# Minibinder designs against a streptococcal type VII secretion protein

The target was a type VII secretion protein from Streptococcus.

Target sequence: MKIITVGIKWREQIYDLKLPTQVSFKRVKELICESFSMMNQELPSHFDLQVTNKSIVFYDDDQIADFPLGNGDQLEIVGRKK

Starting binder: MELVLEEEEEEVNRTTPSGDIVLRSARRRRAIIDGYLVQTLTLYYEQRGKPPFPVEIKFRLRRVQ

Modelled complex:
Amino acid sequence: MKIITVGIKWREQIYDLKLPTQVSFKRVKELICESFSMMNQELPSHFDLQVTNKSIVFYDDDQIADFPLGNGDQLEIVGRKK
Amino acid sequence: MELVLEEEEEEVNRTTPSGDIVLRSARRRRAIIDGYLVQTLTLYYEQRGKPPFPVEIKFRLRRVQ
């Protein structure tokens, strides 16, 4: 199982997230939500993730392993919009 | 330099909403690393029919003087 470490930006903090790549993008969002809950950190009830250092756009059913997302890449949590 | 201030592990045993993945346990560690108070949370997940896997989140809480 391949594991990558990415940066997650939320507000003024950067979190280092280590996760397996054989998961869907939807799964990644669930893992983030669970992790922040366990840290007693508030997230919007709905949020998105945007890759900020590469031109990668994920849909929920996309598998992370199928995209060129790797160690040291950066994502940002974007609050509820719509 | 690392100075561990706190480390706790607890059983959780909660199934995630979207699948048959179970969060078995969580480990939280607080330490001073390179002049920062750092928290590391490790979540241990199990999936049916697949190897178990950890998810780790680490972030700096504040600089320590």
């Amino acid at each position: 199982m391949k594991i990558i470490t990415v940066g997650i930006k939320w507000r003024e903090q950067i979190y280092d997230l280590k996760l397996p790549t054989q998961v869907s993008f939807k799964r990644v969002k669930e893992l983030i939500c669970e992790s922040f809950s366990m840290m007693n950190q508030e997230l919007p009830s709905h949020f998105d993730l945007q890759v900020t250092n590469k031109s990668i756009v994920f849909y929920d059913d996309d598998q992370i392993a199928d995209f060129p997302l790797g160690n040291g890449d950066q994502l940002e949590i974007v609050g509820r919009k719509k | 330099m690392e100075l561990v201030l706190e480390e706790e592990e607890e059983e959780v045993n909660r199934t995630t909403p979207s699948g048959d993945i179970v969060l078995r346990s969580a480990r939280r560690r607080r330490a001073i690393i390179d002049g920062y108070l750092v928290q590391t949370l490790t979540l241990y997940y199990e999936q049916r029919g697949k190897p178990p896997f950890p998810v780790e989140i680490k972030f700096r809480l504040r600089r320590v003087q």

All structures and binding effects here, however plausible, were computed rather than measured.

## Design 1

Changing F to M at position 53 was predicted to make the complex form far less readily. The binder's F53 had rested against target M1 and P20, and the variant could not be placed reliably. A flexible chain may be a poor substitute for a flat ring there.

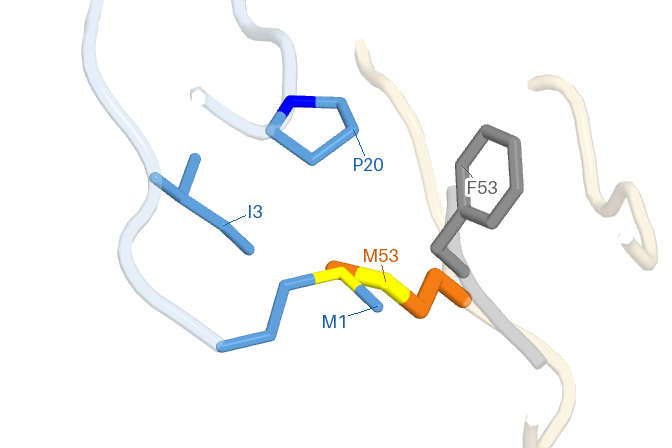
F to M at position 53, overlaid on the parent's pose near target M1, I3 and P20, with the old side chain gray, the new one orange and target residues blue. Dashes in these pictures mark polar contacts in a single prediction; the discussion ignores those that don't recur across predictions.

## Design 2

With E to P at position 56 and K to V at position 58, predicted binding was far worse than for the parent sequence. These strand positions had made backbone hydrogen bonds to target K18 and D16, respectively. No dependable pose emerged. Proline lacks an amide hydrogen and probably disrupted the pairing, though neither change was tested alone.

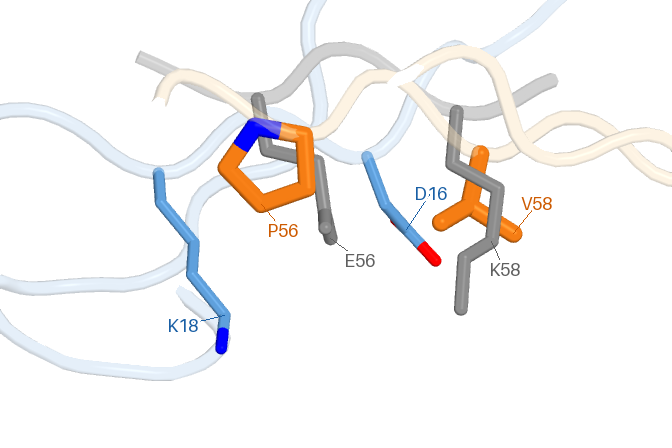
E to P at position 56 and K to V at position 58, near target D16 and K18.

## Design 3

The variant with L to V at position 41 and K to S at position 58 bound about as tightly as the parent sequence in the model. Binder L41 had touched target S35, M38 and M39, whereas valine reached only M39. Serine kept the backbone bond to target D16, suggesting that lysine's side chain was dispensable.

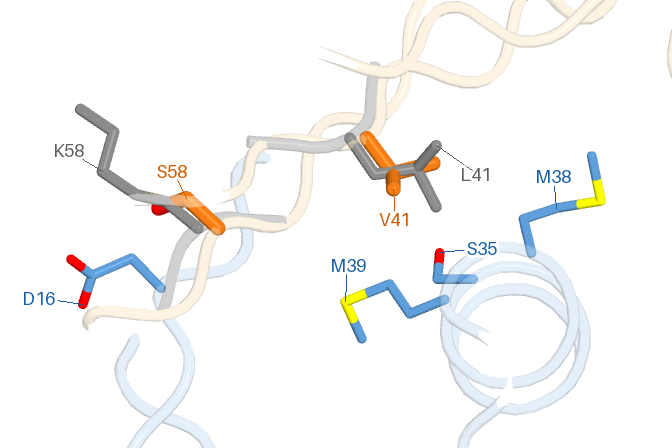
L to V at position 41 and K to S at position 58, near target D16, S35, M38 and M39.

## Design 4

Changing V to T at position 22 left predicted binding essentially unchanged. Neither side chain at this strand position made lasting contact with the target.

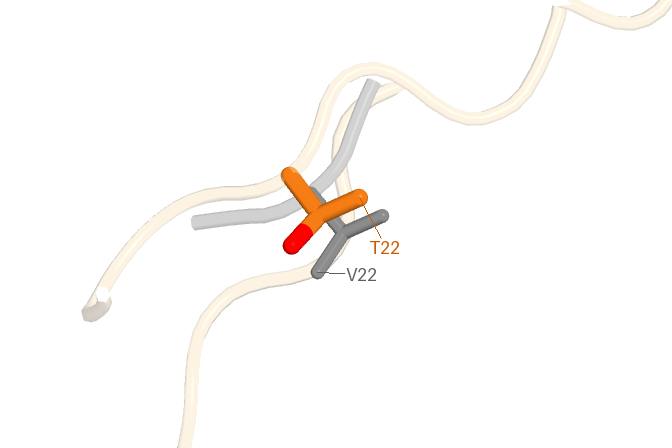
V to T at position 22, with no target residue close enough to draw.

## Design 5

After L to Y at position 23 and Y to K at position 45, the complex was expected to form far less readily. Binder L23 and Y45 had lain against E34 and L31, respectively, on a target helix. The new pose was uncertain. Either extra bulk or a charge beside the nonpolar target L31 could have been responsible.

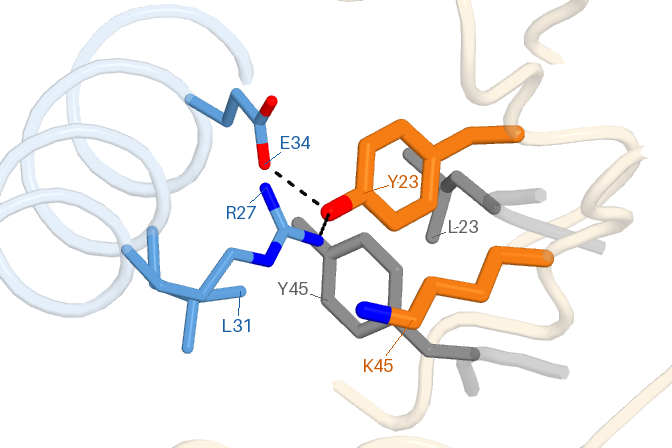
L to Y at position 23 and Y to K at position 45, near target R27, L31 and E34.

## Design 6

According to the prediction, E to W at position 10 with K to L at position 58 bound worse than the parent sequence. Binder E10 had only grazed target M38, while K58 paired with target D16 through the backbone. Without a trustworthy pose, the cause stayed unclear.

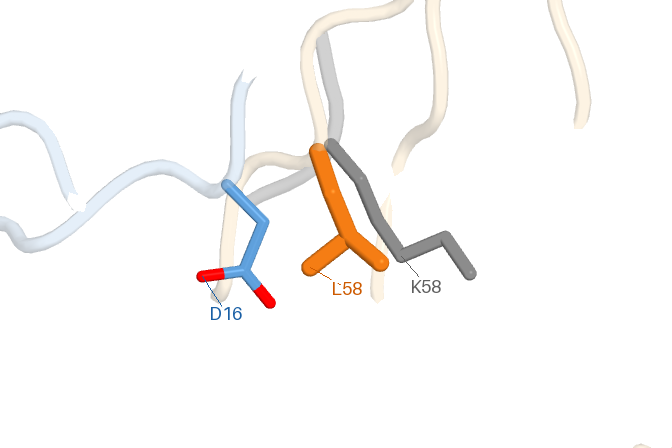
K to L at position 58, near target D16.

## Design 7

The variant with E to P at position 56 and F to L at position 59 was modelled as binding far less tightly, and its placement was unresolved. Binder F59 had covered target Y15 and M39. The proline, shared with design 2, again pointed to disturbed pairing with target K18, although the lost ring may have contributed.

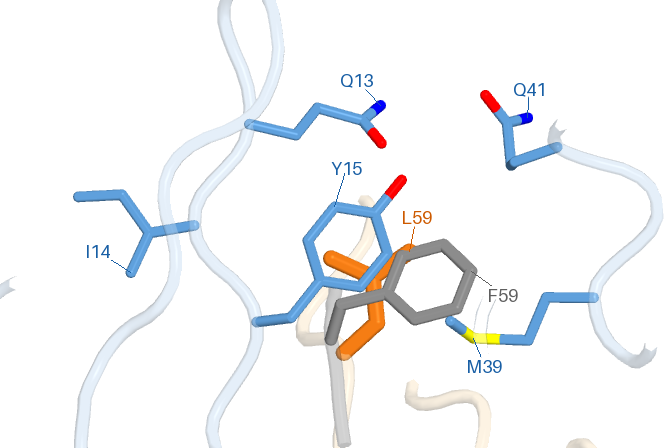
F to L at position 59, near target Q13, Y15 and M39.

## Design 8

Once V to I at position 55 and E to G at position 56 were introduced, predicted binding weakened. No reliable pose was found. Isoleucine might have crowded valine's spot against target L31, or glycine might have loosened the strand paired with target K18.

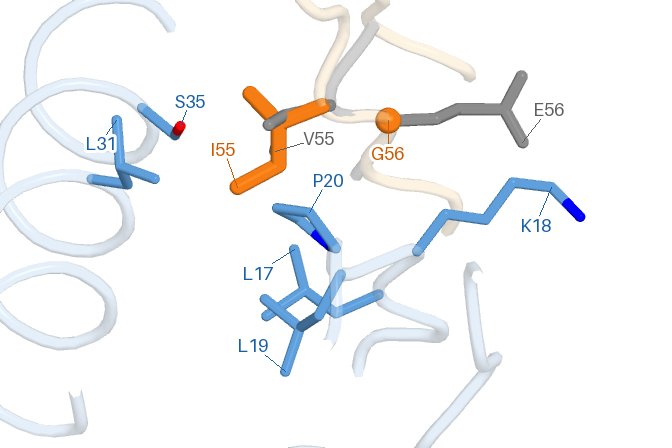
V to I at position 55 and E to G at position 56, near target L17, K18 and L31.

## Design 9

Changing T to L at position 16 was predicted to make the complex form far more readily. In this binder loop, threonine had hydrogen-bonded to target R27; leucine instead lay against target E30 and E34. Glutamates have nonpolar stems, and covering them probably outweighed the lost bond.

Binder P17 also gained contact with target E30, and binder L23 and R28 with target M38, while binder L41 lost some packing. This became the parent sequence.

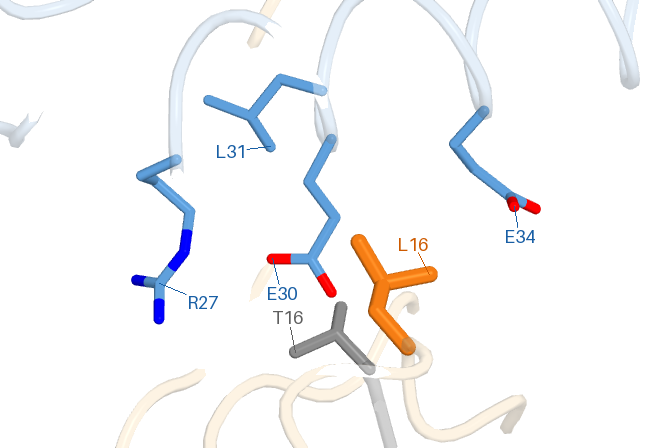
T to L at position 16, near target R27, E30, L31 and E34.

## Design 10

By prediction, L to M at position 43 bound no differently from the parent sequence. Methionine kept this strand position's contacts with target S35 and M38 but not E34, so leucine's exact shape seemed unnecessary.

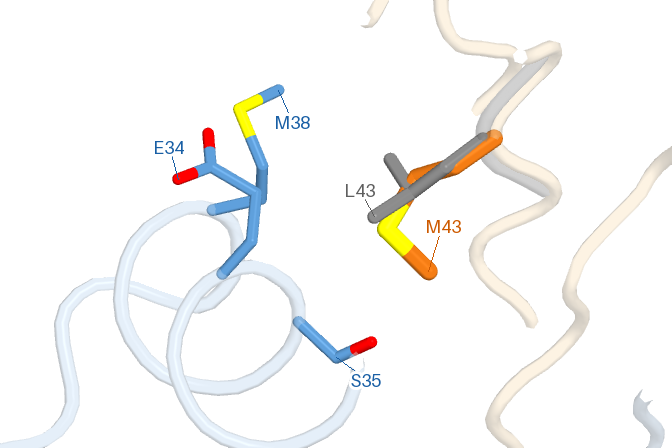
L to M at position 43, near target E34, S35 and M38.

## Design 11

The variant with E to S at position 10 had about the same computed affinity as the parent sequence. A glancing contact with target M38 disappeared, as did binder R28's hydrogen bond to that residue's backbone. Neither appeared essential.

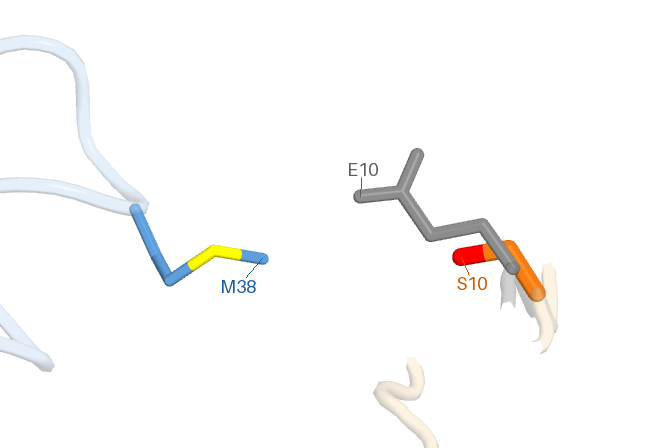
E to S at position 10, near target M38.

## Design 12

With L to E at position 43 and F to R at position 59, the design became a tighter binder in the model. Binder L43 had packed against target E34, S35 and M38. Glutamate touched and hydrogen-bonded to S35, which may have offset its nearness to the like-charged E34.

Arginine kept phenylalanine's contact with target Y15, a plausible partner for its flat, charged tip, but lost target M39. Binder R28 and L41 gained packing against target M38 and S35, respectively. Neither change could be credited alone, and both entered the parent sequence.

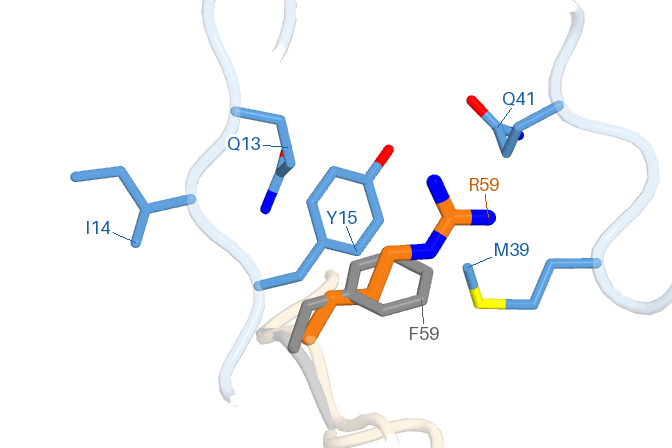
F to R at position 59, near target Q13, Y15, M39 and Q41.

## Design 13

Changing L to F at position 41 was expected to make the complex form less readily. The ring kept leucine's contacts with target M38 and M39 but lost S35. Binder L23 and R28 also lost their hold on target M38. Despite new contacts elsewhere, the bulk apparently unsettled the packing around this helix.

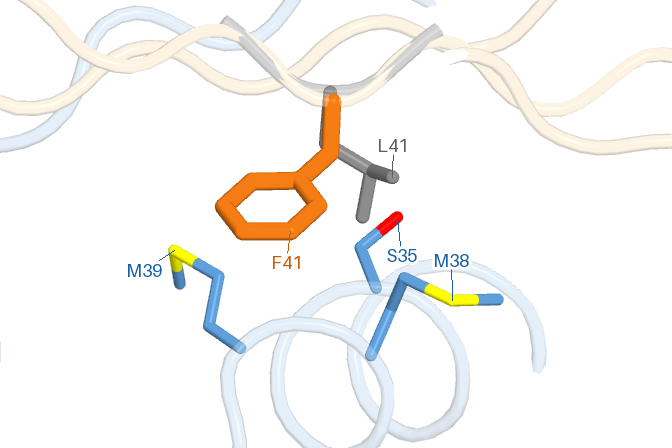
L to F at position 41, near target S35, M38 and M39.

## Design 14

According to the prediction, E to D at position 46 bound much like the parent sequence. The shorter side chain kept its charge, and neither version engaged the target steadily.

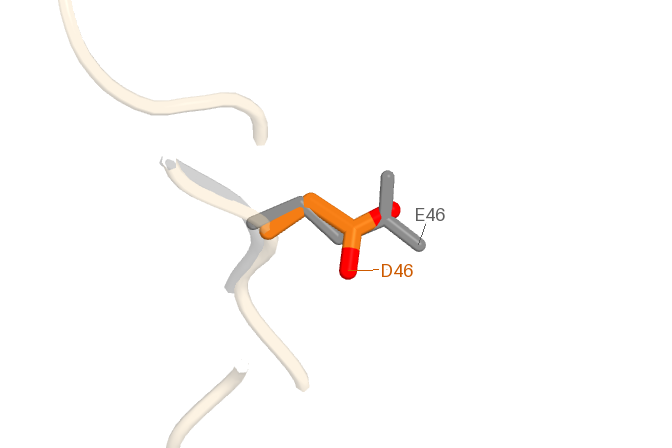
E to D at position 46, with no target residue in drawing range.

## Design 15

The variant with Q to E at position 39 matched the parent sequence in computed affinity. Both side chains merely brushed target M39, so the added charge probably had little to act on.

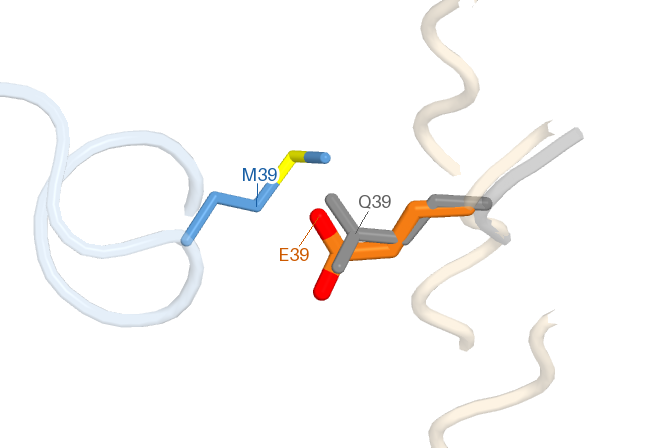
Q to E at position 39, near target M39.

## Design 16

Once L to S at position 16 and V to L at position 55 were introduced, the binder was predicted to be weaker. Serine gave up the packing against target E30 and E34, and neighboring binder P17 and S18 lost contacts with E30. Binder L55 reached target L17 and L19 as well as L31. Given design 9, the loop was the likelier cause.

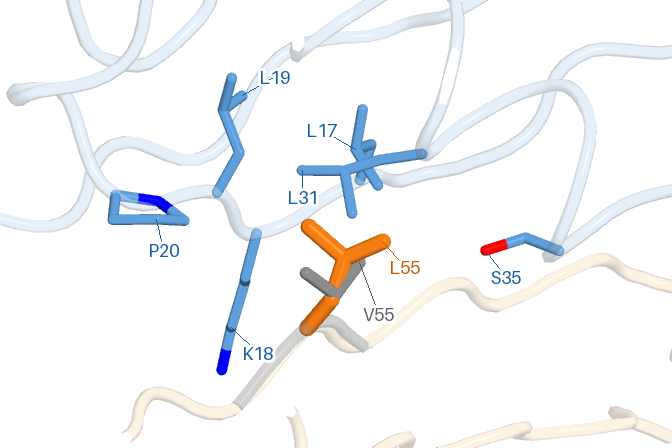
V to L at position 55, near target L17, L19 and L31.

## Design 17

After R to L at position 30 and E to L at position 43, the modelled complex formed less readily. Binder position 30 had no stable target contact before or after. Leucine at 43 restored the old packing but lost the hydrogen bond to target S35, and binder R28 and L41 lost the packing gained in design 12. This supported a role for E43 without isolating it.

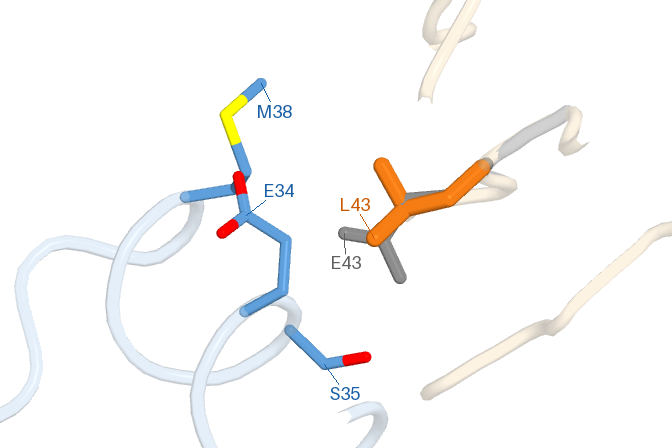
E to L at position 43, near target E34, S35 and M38.

## Design 18

With L to P at position 16 and E to Q at position 43, predicted binding was far worse than for the parent sequence, and the pose was doubtful. Proline may have bent the loop away from target E30 and E34. Glutamine could in principle still bond to target S35, but its effect was not separable.

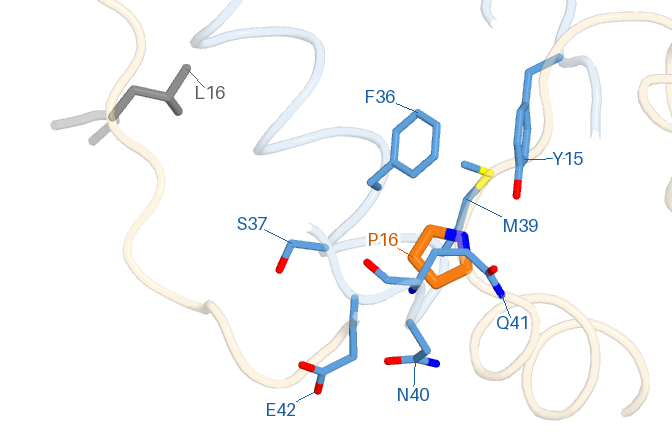
L to P at position 16, overlaid on the parent's pose, with target Y15, F36, M39 and Q41 among the residues drawn.

## Design 19

The variant with E to P at position 11 and Q to E at position 39 was computed to bind about as tightly as the parent sequence. Binder position 11 stayed clear of the target, and position 39 still only skimmed target M39. A new contact between binder R59 and target Q41 brought no evident benefit.

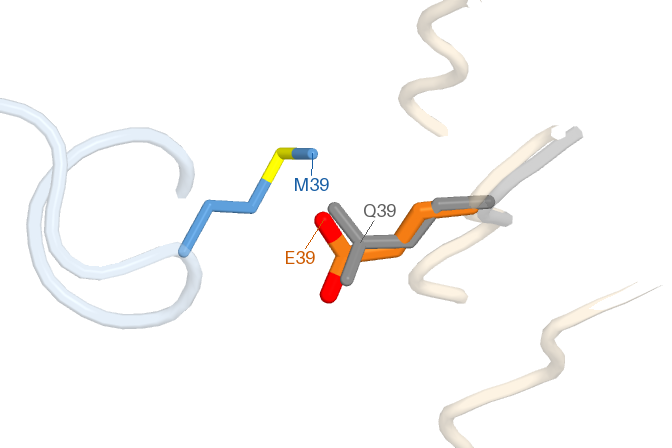
Q to E at position 39, beside target M39.

## Final sequence and the target's preferences

Design 12 was the best overall, carrying T to L at position 16, L to E at position 43 and F to R at position 59. It was predicted to bind far better than the start, with a confidently modelled interface.

Final binder: MELVLEEEEEEVNRTLPSGDIVLRSARRRRAIIDGYLVQTLTEYYEQRGKPPFPVEIKRRLRRVQ

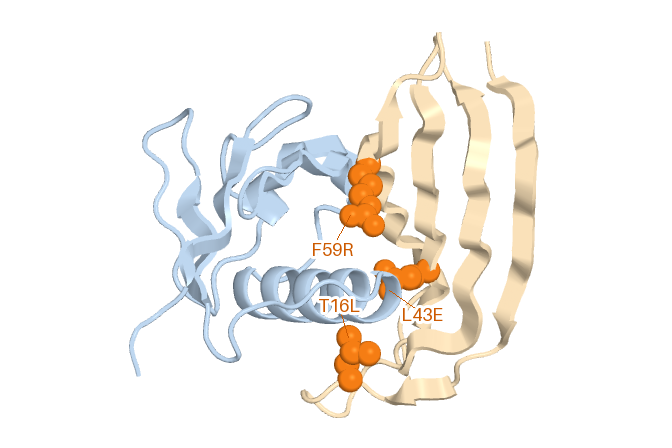
The final complex, with the target pale blue, the binder pale orange and changed side chains as orange spheres.

The predictions favored a binder that paired with the target's strand and covered its neighboring helix. Binder positions 56 and 58 supplied backbone bonds to target K18 and D16. Around them, the favored side chains were aromatic F53 against target M1, P20 and L31, Y45 and V55 against target L31, and nonpolar I57 among target Y15, L17, S35, F36 and M39.

Along the helix, the clearest predicted gain came from leucine at binder position 16, covering target E30 and E34. Binder L23 and L41 added medium-sized nonpolar packing around target M38, while binder R14 and D20 formed salt bridges with target E34 and R27. Binder E43, hydrogen-bonded to target S35, and R59, against target Y15, were favored as a pair.

The predictions argued against methionine at binder position 53 and phenylalanine at 41. From combined changes only, they also discouraged proline or glycine at 56, serine or proline at 16, and tyrosine at 23 together with lysine at 45.